# Editing a nanobody against a bacterial DNA repair protein

The surface this nanobody covers is built from helices and their neighbouring loops, with exposed hydrophobic side chains among charged ones. It belongs to a DNA repair protein from Gammaproteobacteria, possibly just one domain of it.

Target: MESQLTASEVFSNPTTVKQYCQLQISLERDEHFCCLFLNTRHSLISFERLFRGTVDGASVYPRVVVRRCLELNASAVIFTHNHPSGIAEPSRDDATITRRLKDALALIDVRVLDHIVVGTGGTTSMAEQGLL

Starting nanobody: QVQLVESGGGLVQPGGSLRLSCAASGFTEYIIAMGWYRQAPGKQRELVARFIIRKPPKYADSVKGRFTISGDNAKNTVYLQMNSLKPEDTAVYYCNAVVIYDDDYDELELYWGQGTQVTVSS

Folding the sequences together gives this model.
């Protein structure tokens, strides 16, 4: 039930995070790049769909994420995006953009905790695969 | 564009103090963070302290409790007060600014000062 994963909940459990991301975007026909903005206690401030279309360096802008973090006073983020193919395996482009975002957010002391790739039947944590 | 001018470096005895200054000019209203980095001979540049708007300052573990970063908004200036200086603090100290312009197409931009030498030696 989506209501049990509301903004008042603390996202400290990896399983809860994966389930939330899957419920939000697993059935989307386009690629959506989304960000969970978290406070110092890792409670959700906001879930936002920031970019639409193929996720790569030309379509994802680190400054947009940085600006939103400052506006929301976020201390940490979790990224998520879906693969319309249904395959939850992270691509090389996913790893490259995650590194770019991590480097940009480090400049404002915001931690990237994970990037959850969402397929039709499952999710993959890039942190668990050592791809952060 | 943003320009950064450092000052305040010099030679000091161990246990002494120095205050570095970094004055910013140009499009300073777009600065979101300023900080100090240092580079000793043969070493990589490392973060010393960072001041980010609306966030508390961050410090490298090696300088915590001894160094303090502060700002003067009226002068667009960031300071690094360095107390209890040690020989291992000897380095060139660089000011850095992180800038986000109002243009949707610009990336984050980094600006660096020219560096100021700090030497801690008896």

Numbering runs sequentially along each chain, not by an antibody scheme. All structures and binding changes here are computed, not measured. Every edit is to the binder, and each trial builds on the current lead, initially the starting nanobody.

## K55I + K58Y + I100K

Briefly: what do these edits do to predicted binding?

Result: They impair it greatly. In the lead's CDR2, K55 hydrogen-bonds to the backbone of target A74 and K58 rests against target D109, while I100 in CDR3 contacts target R63 and V66. The variant has no reliable placement. Removing positive charge near an aspartate and adding it near an arginine could both be costly.

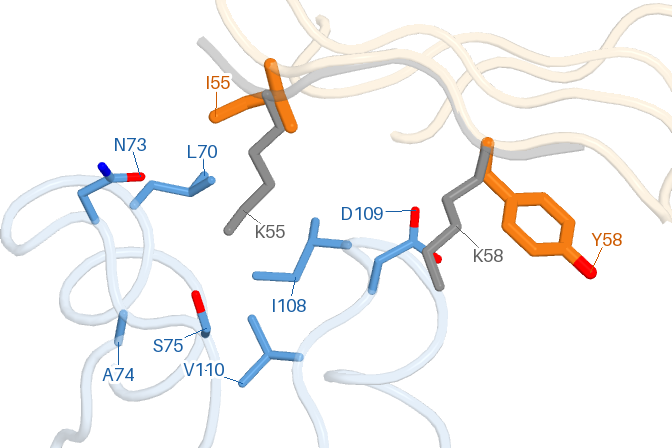
K55I and K58Y, overlaid on the earlier pose near target A74 and D109, with old side chains gray, new ones orange and target residues blue. Throughout, dashed lines are the polar contacts of just the one model drawn; the description keeps to bonds found in a majority of the models.

## K55R + D104E + E107D

Might this variant be expected to bind more poorly?

Result: No; it should bind better, and it becomes the lead. Binder R55 keeps the hydrogen bond to target A74. In CDR3, D107 keeps the salt bridge to target R100, while E104 gives up its bonds to target R63 and only grazes it. These contacts don't explain the gain.

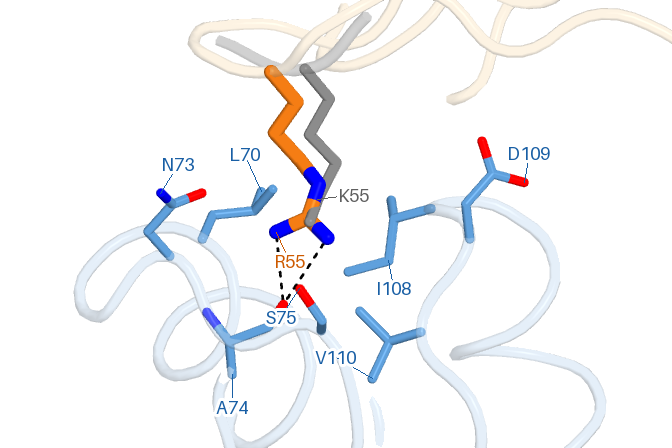
K55R beside target N73, A74 and I108.

## R50S + I52W

Does this CDR2 pair hurt predicted binding?

Result: Yes, badly. Binder R50 hydrogen-bonds to the backbone of target A106 and L107 and forms a salt bridge with target D109. Binder I52 lies against target I108 and D109. The variant's pose is uncertain, but serine lacks arginine's reach and charge, and tryptophan may be too bulky.

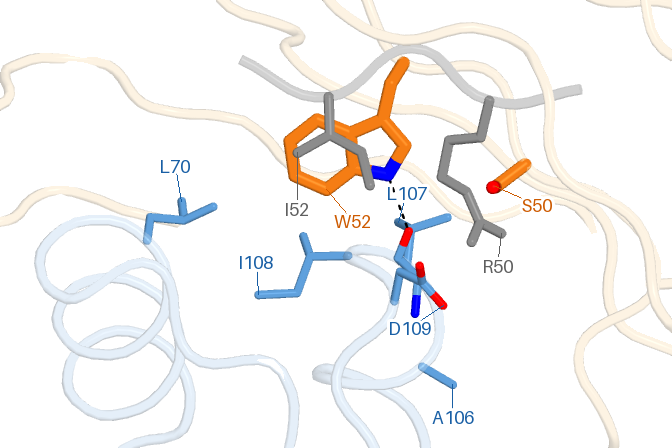
R50S and I52W near target L107, I108 and D109.

## R50Y + D102T

How would you characterise the predicted outcome?

Result: Severely impaired binding, with no dependable pose. Tyrosine can donate a hydrogen bond but cannot replace the salt bridge from binder R50 to target D109. Binder D102, in CDR3, only brushes target R67 in the lead, so the arginine is the likelier loss.

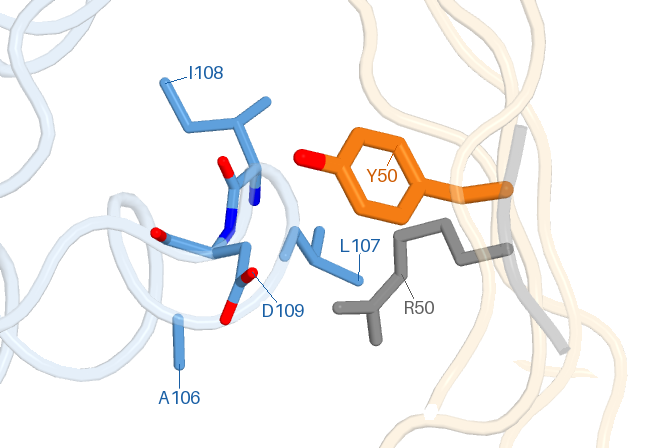
R50Y near target A106, L107 and D109.

## R50M + L108F

Is this variant predicted to retain less affinity than the current lead?

Result: Yes, far less. Methionine is long and flexible like arginine but lacks its charged, hydrogen-bonding tip. In CDR3, phenylalanine may crowd the spot where binder L108 meets target V66. No convincing pose emerges to separate these possibilities.

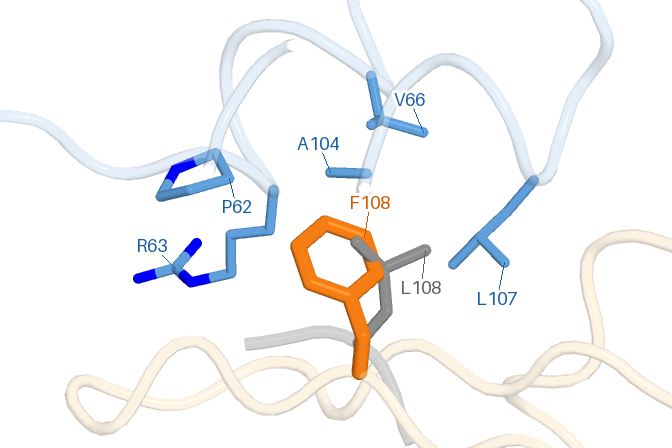
L108F near target P62, R63 and V66.

## V98L + D102Q

Briefly: how does predicted binding respond?

Result: It weakens. In the lead, V98 of CDR3 sits against target L107, and binder D102 is at the fringe of target R67. Leucine stays hydrophobic but changes shape, while glutamine removes a negative charge. With the pose unresolved, neither can be singled out.

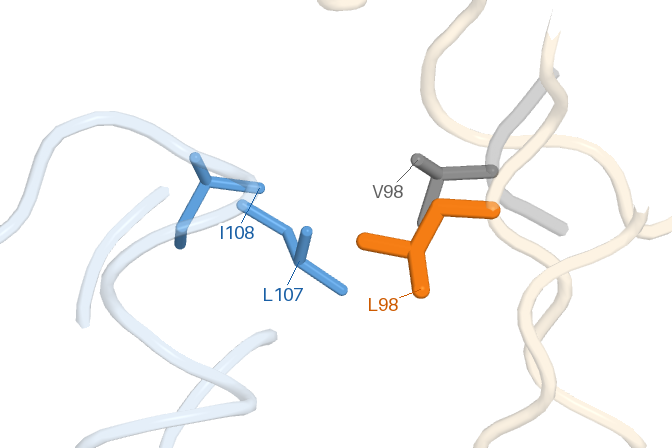
V98L beside target L107 and I108.

## I52L + Y101K + L110F

Should we expect poorer binding from this trio?

Result: Yes, much poorer binding is expected, and no pose is trustworthy. In the lead, I52 contacts target I108 and D109. In CDR3, Y101 makes a backbone hydrogen bond to target R67, and L110 touches target L107. The edits reshape hydrophobic contacts and put a positive charge near an arginine, any of which might matter.

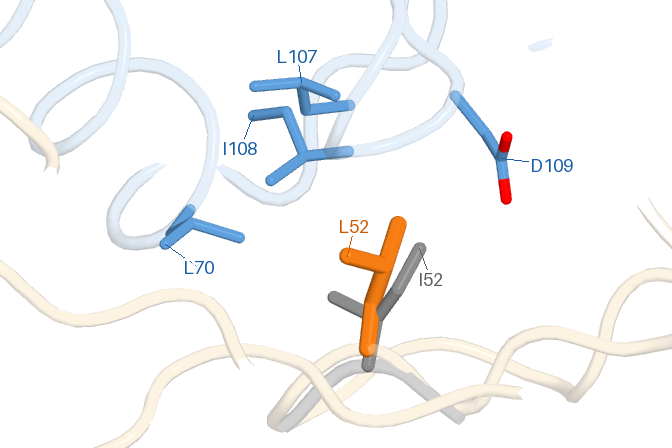
I52L, overlaid on the earlier pose, near target I108 and D109.

## R50F + D102A

Do these edits hurt modelled binding?

Result: Yes, heavily, leaving the placement in doubt. Phenylalanine at binder position 50 offers bulk but nothing to bond with the target's backbone or D109. Alanine also removes the binder's negative charge near target R67.

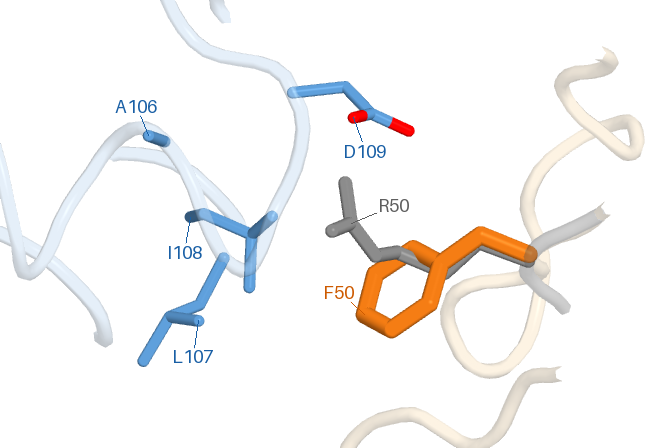
R50F, overlaid on the earlier pose, near target A106, L107 and D109.

## R50L + V98S

What is the computed effect on binding?

Result: Greatly impaired binding, without a settled pose. Leucine cannot make the polar contacts of binder R50, and serine offers target L107 less hydrophobic surface than binder V98 does. Every R50 replacement so far fares badly, which suggests the arginine matters, though each comes with another edit.

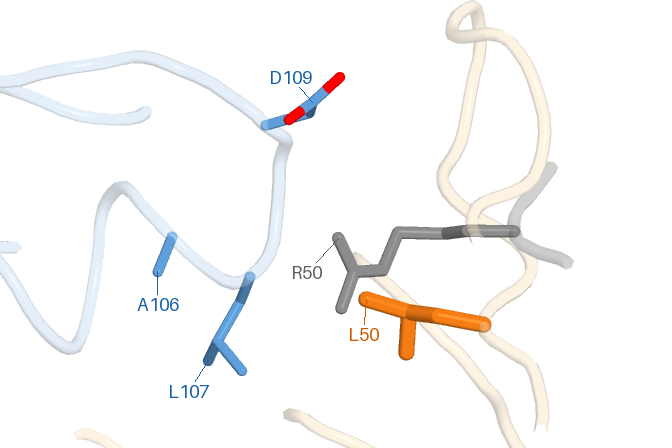
R50L near target A106, L107 and D109.

## Y30E + V98F + I100L

Does this variant hold less predicted affinity than the current lead?

Result: No, it holds more, and all three edits carry forward. Binder F98 reaches target A104 and I108 as well as L107. Binder L100 extends from target V66 to R63 and R67. Position 30 in CDR1 makes no lasting contact before or after. Broader hydrophobic coverage plausibly outweighs the loss of binder Y101's bond to target R67 and binder L108's contact with target V66.

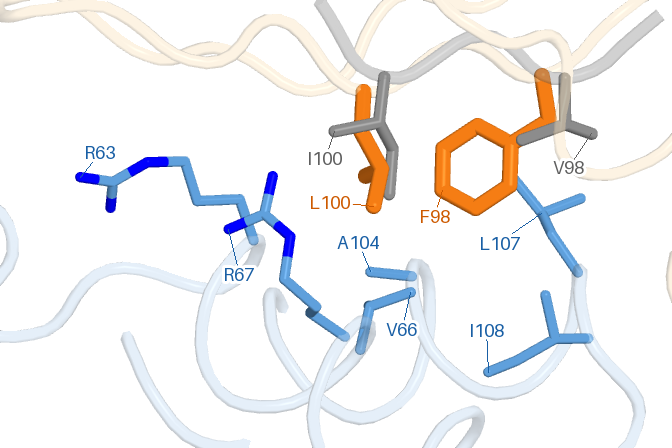
V98F and I100L against target R63, V66, R67, A104, L107 and I108.

## I52L + D102E

Briefly: what happens to predicted binding?

Result: It falls sharply, and the pose becomes unreliable. In this lead, I52 contacts target I108, and D102 forms a salt bridge with target R67. Both edits preserve chemistry while changing geometry, so the fit may depend on isoleucine's branching, aspartate's length, or both.

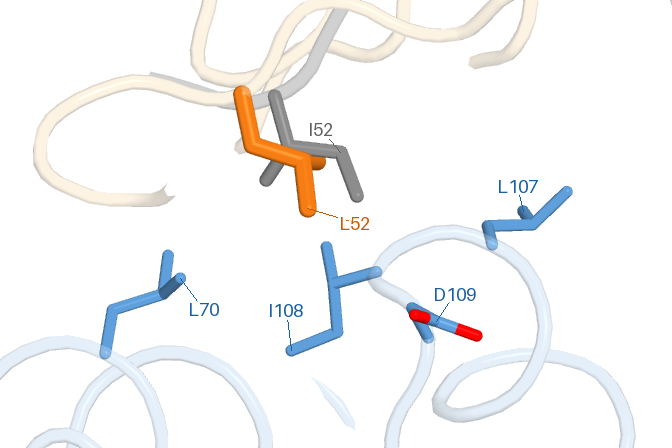
I52L near target L70, I108 and D109.

## I32A + A33S

Might this CDR1 variant be expected to bind more weakly?

Result: No; it should bind better, and it takes the lead. Shrinking binder I32 leaves only a faint touch on target L70 and I108, but S33 adds a hydrogen bond to the backbone of target L107, which alanine merely skimmed. Salt bridges also form from binder E30 to target R67 and binder R50 to target D109. The smaller side chain may let these polar groups settle closer.

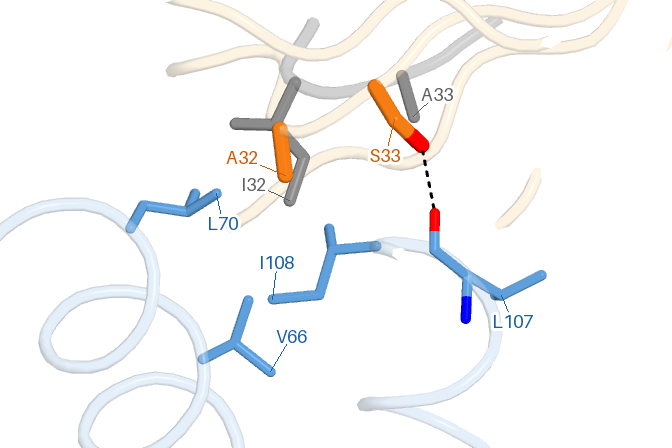
I32A and A33S near target L70, L107 and I108.

## D106I + L108A

Does this CDR3 pair hurt predicted binding?

Result: No, it helps, and both edits stay. Binder position 106 remains peripheral, while A108 keeps contact with target R63 but lets go of P62. Binder D107 gains contact with target Y61 and a salt bridge to target R100, and binder I53 meets target L70. The loops may be resettling, at a price: binder R50 loses its bond to target L107 and its packing against D109, and binder F98 leaves target I108.

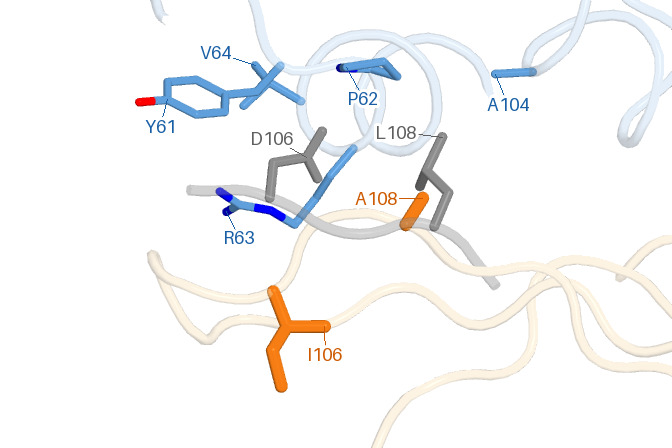
D106I and L108A near target Y61, P62 and R63.

## I106L + L110K

How would you characterise predicted binding here?

Result: Impaired binding. Binder position 106 loses its glancing contact with target R63. Binder K110 still lies against target L107, but a charged side chain probably suits that hydrophobic neighbour less well. New links from binder R55 to target N73 and binder D102 to target R63 do not compensate.

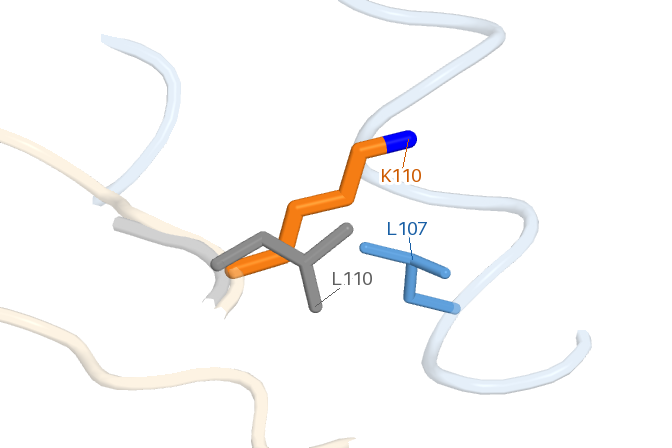
L110K beside target L107.

## R54G + I106G

Is this variant expected to retain less affinity than the current lead?

Result: No, it holds more and becomes the lead. The glycines give up marginal contacts, binder 54 with target L70 and binder 106 with target R63, and binder I53 also leaves L70. However, binder R50 recovers its bond to target L107 and its packing against D109, and binder R55 hydrogen-bonds to target N73. Added flexibility may help these arginines find their partners.

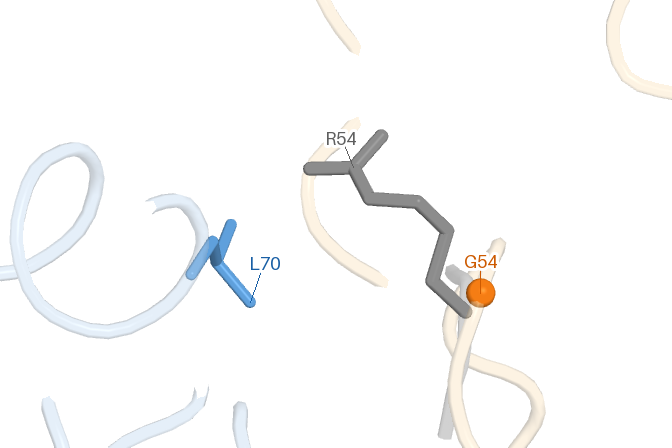
R54G near target L70.

## T28I + E29D + G106I

Briefly: what do these edits mean for predicted binding?

Result: Essentially no effect, so the lead stands. None of these binder positions, in CDR1 or CDR3, holds a persistent target contact before or after. Binder D107 loses contact with target P62 at no apparent cost.

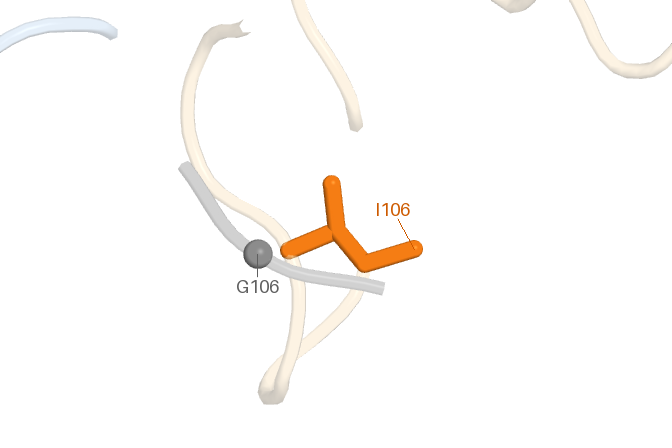
G106I, with no target residue close enough to be drawn.

## What the predictions favor

The best design is the lead from the R54G + I106G trial. It is predicted to bind far better than the start, with a confidently modelled interface. In all, it carries Y30E + I32A + A33S + R54G + K55R + V98F + I100L + D104E + D106G + E107D + L108A.

Final nanobody: QVQLVESGGGLVQPGGSLRLSCAASGFTEEIASMGWYRQAPGKQRELVARFIIGRPPKYADSVKGRFTISGDNAKNTVYLQMNSLKPEDTAVYYCNAFVLYDDEYGDAELYWGQGTQVTVSS

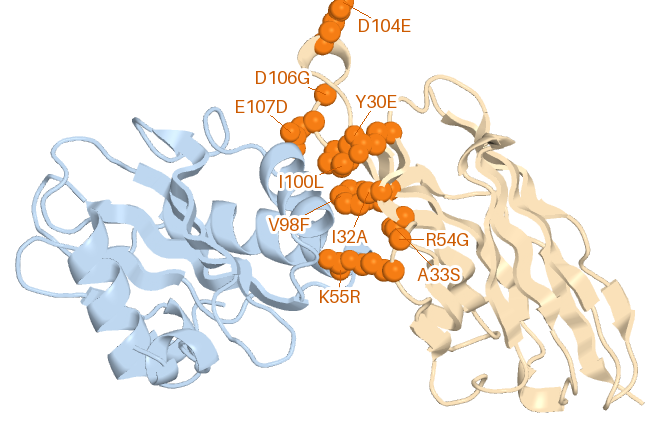
The final complex, with the target pale blue, the binder pale orange and side chains that differ from the start as orange spheres.

The predictions favor hydrophobic side chains over the target's V66, A104, L107 and I108, supplied by binder F98, L100, L110 and I52. Around them, the target's exposed backbone suits hydrogen-bond donors: binder R50 reaches target A106 and L107, binder S33 reaches target L107, and binder R55 reaches target C69, A74 and I108.

Charges are best matched, with binder R50 and K58 facing target D109, and binder E30 and D107 facing target R67 and R63, respectively. Small residues are accommodated at binder positions 32, 54, 106 and 108.

The predictions argue against replacing binder R50, reshaping I52, or putting lysine at binder positions 100, 101 or 110. Every variant that alters binder D102 also fares worse. Since edits always come in groups, these position-by-position preferences remain inferences.